# Minibinder mutations against a Boletales UBC core domain-containing protein

The target was a UBC core domain-containing protein from Boletales.

Target sequence: MVDPSSVCDASSLNPTTRVALSFEYASLRYNKHCPSGMYITPTPDSVLVWDGVLFVHKGYYAGSVLKFTITFPDKYPDMPPTVRFLTDVFHPLVETRTGLLNLMARFRPWRSTEHRVHDILHFTKALFKVAVLDRINELDVVNKEAFK

Starting minibinder sequence: MTEPMRYALDAFEETYSSFQDQIAAAGDGADEARRDLRDFVRFLIIIAREHPEFAPEVRRIMDSIIRENL

Backbone model:
Amino acid sequence: MVDPSSVCDASSLNPTTRVALSFEYASLRYNKHCPSGMYITPTPDSVLVWDGVLFVHKGYYAGSVLKFTITFPDKYPDMPPTVRFLTDVFHPLVETRTGLLNLMARFRPWRSTEHRVHDILHFTKALFKVAVLDRINELDVVNKEAFK
Amino acid sequence: MTEPMRYALDAFEETYSSFQDQIAAAGDGADEARRDLRDFVRFLIIIAREHPEFAPEVRRIMDSIIRENL
Repeated sequence: MVDPSSVCDASSLNPTTRVALSFEYASLRYNKHCPSGMYITPTPDSVLVWDGVLFVHKGYYAGSVLKFTITFPDKYPDMPPTVRFLTDVFHPLVETRTGLLNLMARFRPWRSTEHRVHDILHFTKALFKVAVLDRINELDVVNKEAFK
Repeated sequence: MTEPMRYALDAFEETYSSFQDQIAAAGDGADEARRDLRDFVRFLIIIAREHPEFAPEVRRIMDSIIRENL
């Protein structure tokens, strides 16, 4: 019964956002669009906040367990979500104080009809690969100490 | 149980089933799939710790996985 699931928490959202979130979660679940080594779930508290964990097995961050959240704005998909690392991550594209990932390094601009959650997840996972780290543009850097 | 929680629990069970299929199909090459299953269990532990209202159902799934595969 899909209808009851859309009544409680989702009833306070505009219909476009509610549909987009349901579609994105179903896409990750059924179409295998979630990157390997990454596990995502909506939180019990809000359909707008998803918990994620990335297990890194290779590269400079090998052995890391990186906890993060994806927070969707009320205007999703018109506005992009944010990715915040809860684990302390020393990375050129991750703001040290807030844990915020600089998504504008990849989504410049965010295009609501083209860009999907799985694109964000693949970008997030790719940031910890050596080849990607070596090619980070200085203009996108938010943590210069990690860049060096 | 809220609908997002029920959806998530169904997804966890499907993920486990997918790992069981991968391990069975890989035979002697299942090391990577078993490592990934261990990571999934660690993820479930994290979720159960962070969300007490979710924890009983998540813990039941996790315990089943550990007992049957690890």

All structures and binding effects reported here were computed rather than measured.

## Helix 1 and the margins of the interface

Trial 1 gave the binder tyrosine in place of Ala11, alanine in place of Ser18, arginine in place of Gln22 and arginine in place of His51. The predicted effect on affinity was beneficial. In the loop after helix 2, Arg51 kept the histidine's packing against target Thr43 and Pro44 and replaced its hydrogen bond to target Asp51 with a salt bridge. In helix 1, Ala11 had rested on target Tyr25 and Arg29, whereas Tyr11 only grazed target Tyr39, Ile40 and Thr41. Neither Ala18 nor Arg22 made a lasting contact. Elsewhere, binder Thr2 gained a hydrogen bond to the backbone of target Pro44, and binder Ile47 reached target Asp51. The new charge pair was a plausible contributor, although no mutation was isolated. This variant became the reference.

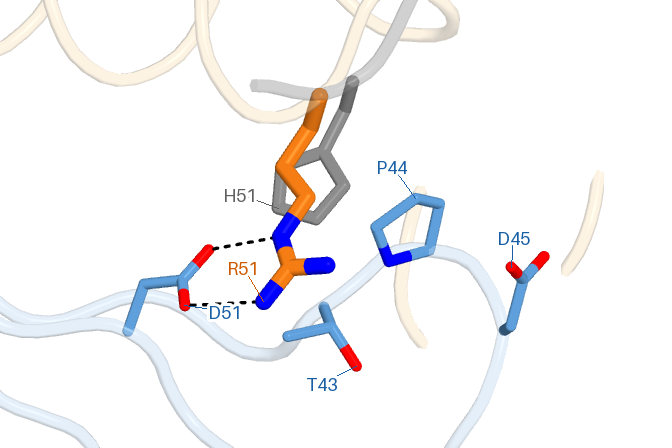
Arginine in place of binder His51 beside target Thr43, Pro44, Asp45 and Asp51, with the old side chain gray, the new one orange and target residues blue. The close-ups each come from a single predicted structure, whose polar contacts are dashed; the discussion ignores those that don't recur across predictions.

Trial 2 put serine in place of Asp36 in helix 2. With this mutation, predicted binding was reduced. The aspartate had only brushed target Tyr39, while the serine formed a backbone hydrogen bond to it, so the contacts did not explain the decline. The reference was retained.

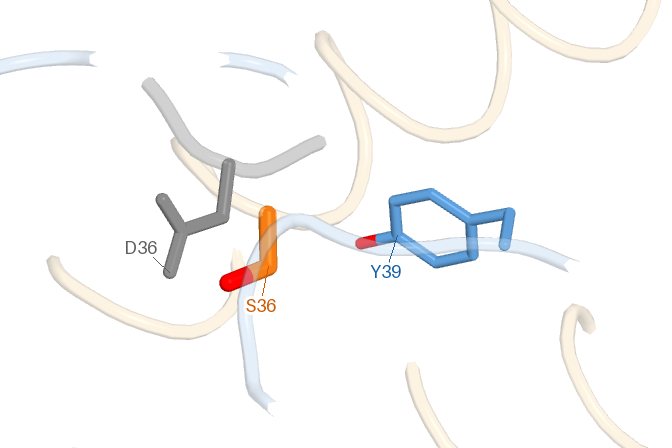
Serine in place of binder Asp36, with target Tyr39.

Trial 3 combined tryptophan in place of Tyr11 with serine in place of Asp36. The variant seemed, in the model, to bind less strongly than the reference and was set aside. Trp11 traded the tyrosine's glancing contacts for packing against target Tyr25, Leu28 and Arg29. Ser36 again made its backbone hydrogen bond, but binder Phe19 lost contact with target Tyr39. Because the serine was unfavorable alone, the tryptophan's own effect remained unclear.

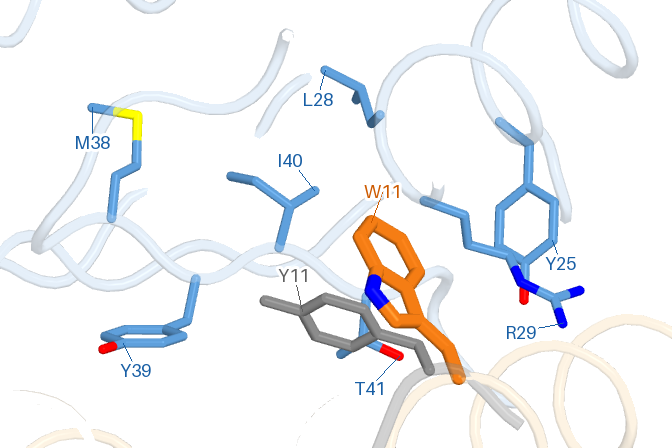
Tryptophan in place of binder Tyr11, near target Tyr25, Leu28, Arg29 and Tyr39 to Thr41.

Trial 4 introduced threonine in place of Ala33 in helix 2. The swap was predicted to leave an about equally good binder. Neither side chain engaged the target consistently, which fitted the neutral result, and the alanine was kept.

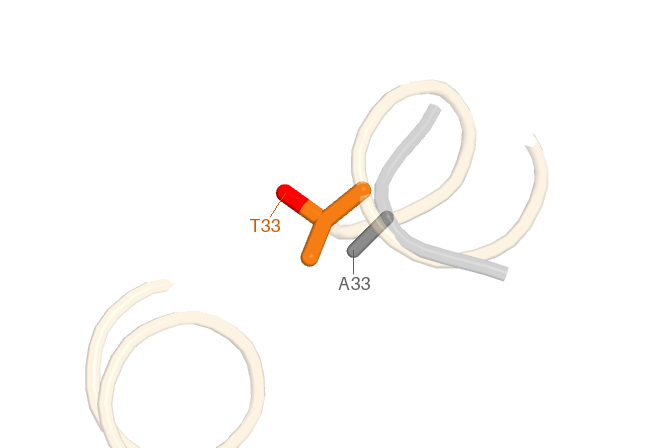
Threonine in place of binder Ala33, with no target residue close enough to be drawn.

Trial 5 tested lysine in place of Glu3, at the start of helix 1. Carrying it, the binder was expected to attach about as firmly as before. Neither residue had a steady partner on the target, probably explaining why the charge reversal mattered little. The reference was unchanged.

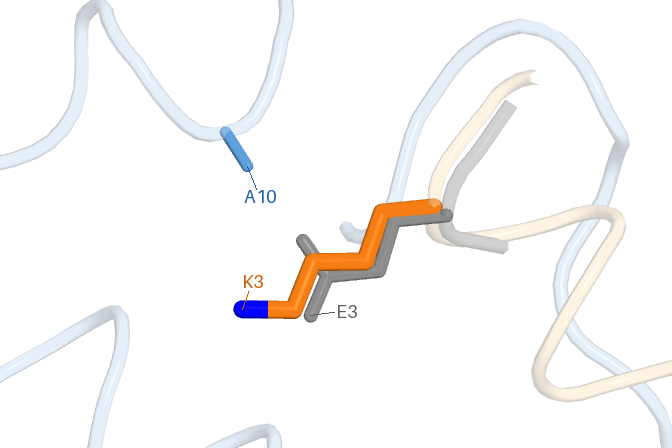
Lysine in place of binder Glu3, with target Ala10.

Trial 6 paired tryptophan in place of Tyr11 with phenylalanine in place of Met62. The variant was expected to fall short of the reference and was dropped. Trp11 lay against target Leu28, Arg29 and Ile40, while position 62, in helix 3, stayed out of the interface. The larger ring again made closer contacts without a predicted benefit, though a disturbance of the binder's own packing by Phe62 could also have been responsible.

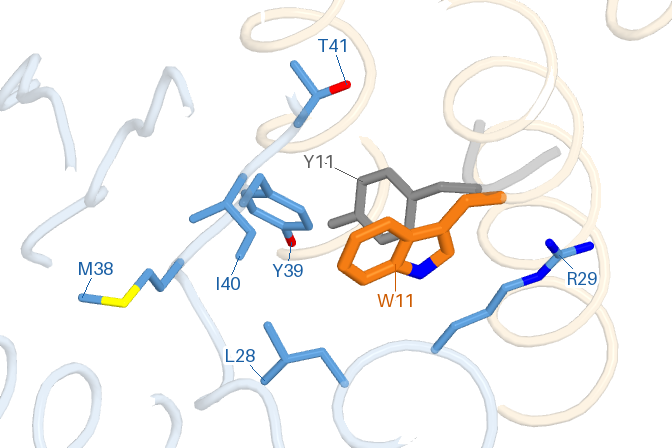
Tryptophan in place of binder Tyr11, near target Leu28, Arg29 and Ile40.

Trial 7 placed arginine in place of Thr2, ahead of helix 1. Little or no effect on affinity was expected. The threonine's hydrogen bond to the backbone of target Pro44 disappeared with nothing replacing it, suggesting that this terminal contact contributed little. The reference kept Thr2.

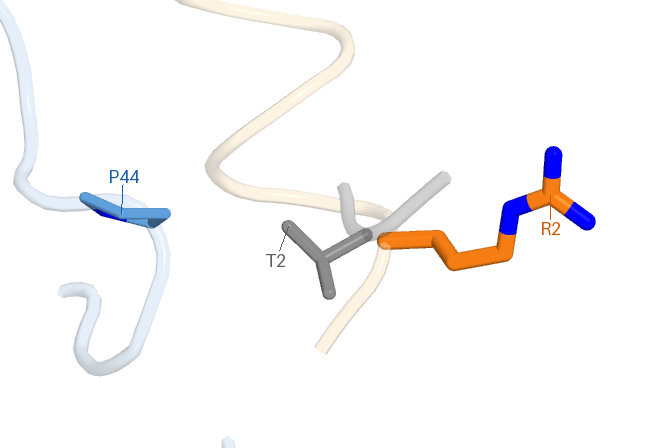
Arginine in place of binder Thr2, with target Pro44.

## The helical faces over the target's strands and helix

Trial 8 altered helix 2 with glutamate in place of Asp39, proline in place of Phe40, tyrosine in place of Arg42 and leucine in place of Phe43. With these mutations, predicted binding was greatly reduced, and the variant could not be placed reliably on the target. In the reference, binder Phe43 had covered target Tyr39, Thr41, Val53 and Phe55, and binder Phe40 had also leaned on that tyrosine. Binder Asp39 and Arg42 had both met target Phe55, the aspartate also hydrogen-bonding to target His57. Removing both aromatic rings and inserting a helix-breaking proline probably dismantled this patch, although the individual costs could not be separated. The variant was discarded.

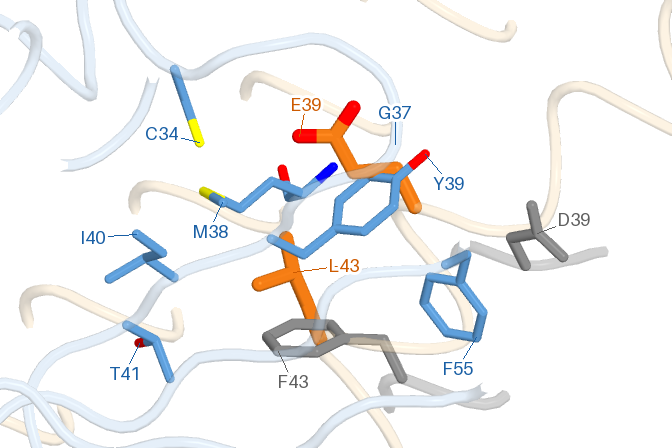
Leucine in place of binder Phe43 and glutamate in place of binder Asp39, laid onto the reference pose near target Tyr39, Ile40, Thr41 and Phe55.

Trial 9 used leucine in place of Tyr7 in helix 1. The modelled variant appeared to bind more strongly than the reference. The tyrosine had packed against target Tyr25, and the leucine kept that contact while adding target Ser22. A smaller, flexible aliphatic side chain may have fitted this face of the target's helix more snugly. This variant became the reference.

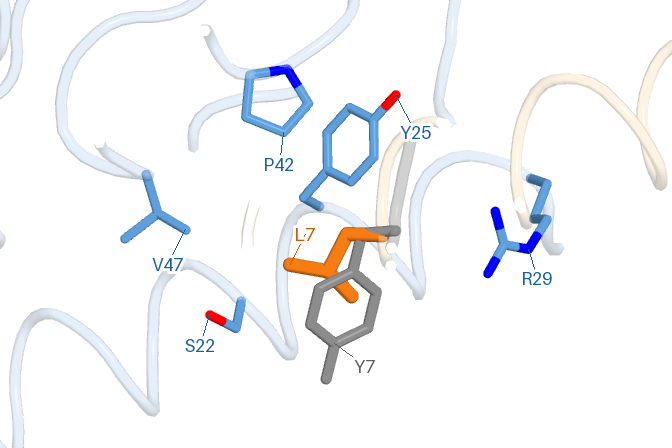
Leucine in place of binder Tyr7, near target Ser22, Tyr25 and Pro42.

Trial 10 combined glutamate in place of Ala30 with serine in place of Asp36, both in helix 2. The swaps were predicted to leave a weaker binder, and neither was adopted. Position 30 made no stable contact. Here Asp36 had held a backbone hydrogen bond to target Tyr39, which Ser36 barely reached. Binder Leu7 gained a backbone hydrogen bond to target Tyr25, binder Tyr11 moved from that residue to target Thr41, and binder Phe19 left target Tyr39. Ser36 thus accompanied a decline with or without its hydrogen bond, so any cost might instead have come from lost charge or poorer helix stability.

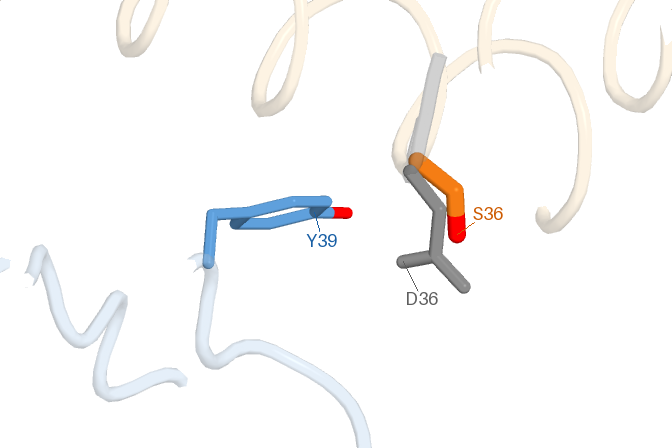
Serine in place of binder Asp36, beside target Tyr39.

Trial 11 introduced asparagine in place of Leu7, tyrosine in place of Phe43, serine in place of Arg51 and isoleucine in place of Phe54. Carrying these, the binder was expected to attach far less firmly. Asn7 exchanged packing on target Ser22 and Tyr25 for a backbone hydrogen bond to target Arg29. Binder Tyr43 held target Tyr39, Val53 and Phe55 but lost Ile40 and Thr41. Binder Ser51 and Ile54 both left the target, giving up the salt bridge to its Asp51 and their packing around its Pro44. The whole binder shifted, its Thr2 and Pro4 lost their contacts, and its Glu50 approached the like-charged target Asp51. Several anchors went at once, so no single mutation could be blamed. The reference stood.

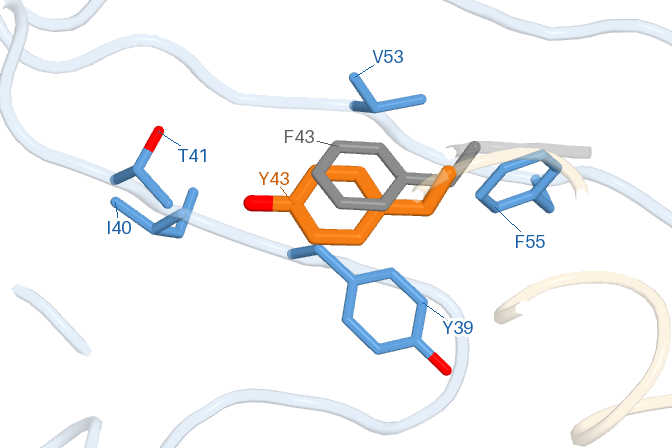
Tyrosine in place of binder Phe43, near target Tyr39, Ile40, Thr41, Val53 and Phe55.

## The rim around target Tyr39 and Pro44

Trial 12 paired glutamine in place of Thr15, in helix 1, with threonine in place of Ala33. The variant was expected to bind less well than the reference and was not kept. Both residues at position 15 only skimmed target Tyr39, and position 33 remained out of contact. The earlier neutrality of Thr33 pointed toward the glutamine.

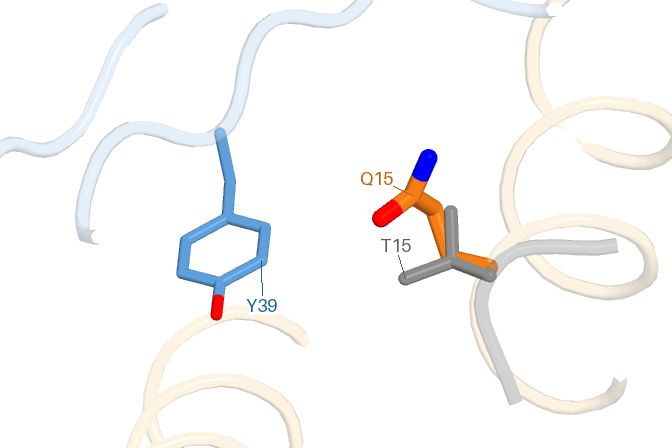
Glutamine in place of binder Thr15, with target Tyr39.

Trial 13 tested glutamine in place of Thr15 alone. Its predicted effect on affinity was detrimental, supporting that reading. The marginal contact with target Tyr39 persisted, while binder Ile46 lost its packing against target Lys67. The longer side chain may have been harder to accommodate, but the local contacts offered no clear explanation. Thr15 was retained.

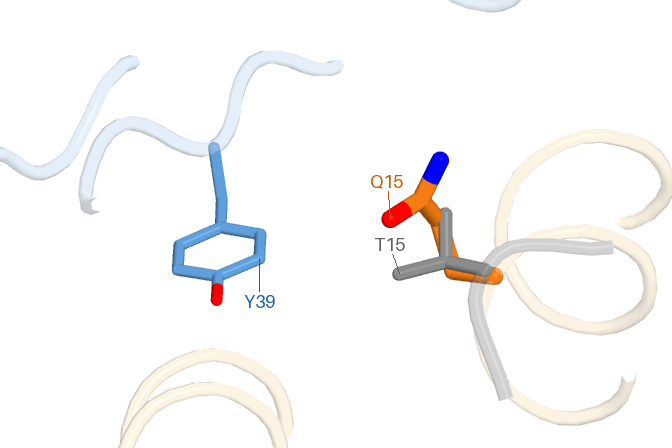
Glutamine in place of binder Thr15, beside target Tyr39.

Trial 14 combined glutamate in place of Ala30 with serine in place of Ala55, in the loop after helix 2. With both applied, predicted binding was enhanced. Neither position touched the target steadily before or after, yet binder Leu7 gained packing on target Pro42, and binder Asp39 on target Tyr39. An indirect adjustment of the binder's shape was possible, but neither mutation could be credited individually. This variant became the reference.

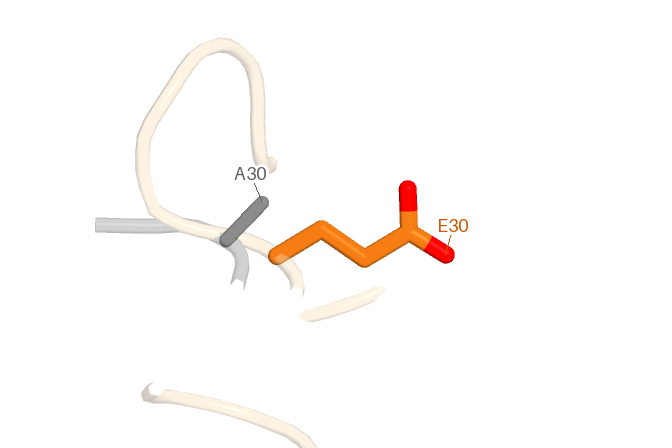
Glutamate in place of binder Ala30, with no target residue near enough to be shown.

Trial 15 put tyrosine in place of Glu53 in the same loop. The variant appeared in the model to bind less strongly than the reference. The glutamate had packed against target Pro44 despite lying near the like-charged target Asp45. Tyrosine removed that charge but scarcely met the proline, and binder Thr2 lost its hydrogen bond there. The lost packing may have outweighed any electrostatic relief, and Glu53 was kept.

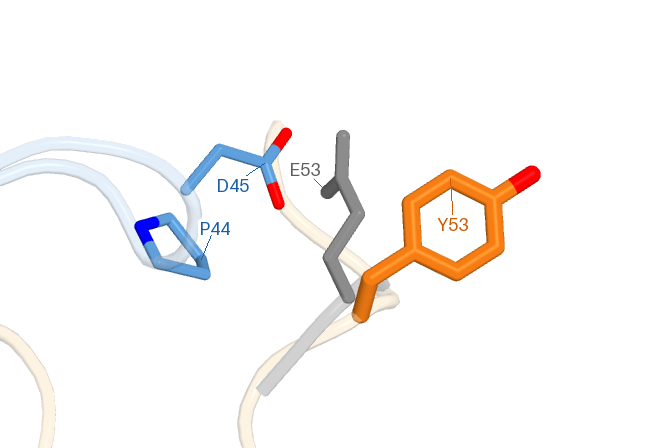
Tyrosine in place of binder Glu53, with target Pro44 and Asp45.

Trial 16 introduced isoleucine in place of Leu7. The swap was predicted to leave a weaker binder. Isoleucine retained target Tyr25 and Pro42 but lost Ser22. Binder Tyr11 moved from target Tyr25 to Thr41, which binder Ile47 no longer touched. A new salt bridge from binder Glu3 to target Arg18 and packing of binder Pro4 on target Val47 apparently did not compensate. Branching next to the backbone probably suited this site less well, and the leucine stayed.

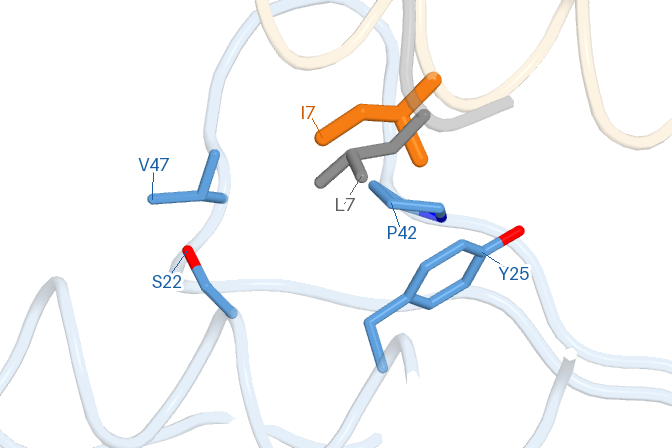
Isoleucine in place of binder Leu7, near target Ser22, Tyr25, Pro42 and Val47.

## The complete interface

The best design was the variant from trial 14, which also carried the mutations of trials 1 and 9. Its interface was modelled with confidence, and its predicted binding far exceeded that of the starting design.

Final minibinder sequence: MTEPMRLALDYFEETYSAFQDRIAAAGDGEDEARRDLRDFVRFLIIIARERPEFSPEVRRIMDSIIRENL

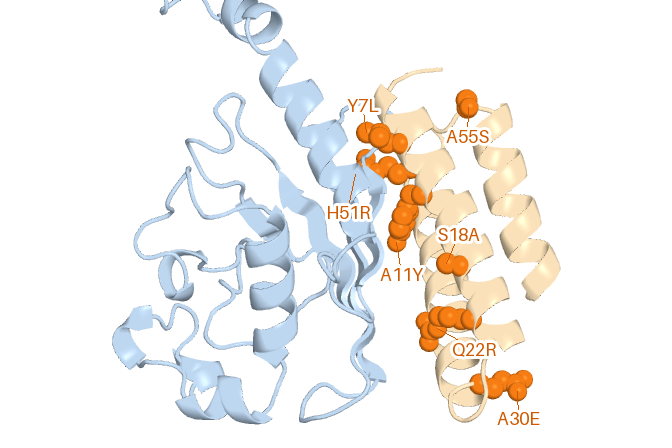
The whole final complex, with the target pale blue, the binder pale orange and side chains that differ from the start as orange spheres.

## What the target wants from a binder

The predictions favored an intact helix 2 presenting hydrophobic side chains to the target's strands. Binder Phe43 lay at the center, on target Tyr39, Ile40, Thr41, Val53 and Phe55, flanked by binder Phe40, Ile46 and Ile47. On helix 1, binder Phe12 and Phe19 extended this patch, and Tyr11 rested on target Tyr25 and Arg29. Binder position 7 favored leucine over tyrosine or isoleucine, apparently because it also reached target Ser22.

Around this core, the favored design paired binder Glu14 with target Arg29, binder Glu50 with target Lys67 and binder Arg51 with target Asp51, although none of these salt bridges was tested alone. Binder Pro4, Met5, Arg51, Glu53 and Phe54 enclosed target Pro44.

The predictions disfavored serine at binder position 36, glutamine at 15 and tyrosine at 53, and gave no support to tryptophan at 11. The single mutations tried at binder positions 2, 3 and 33 made little difference. Above all, the predictions argued against combined changes that disturbed the aromatic center while also putting proline into helix 2 or stripping the contacts around target Pro44.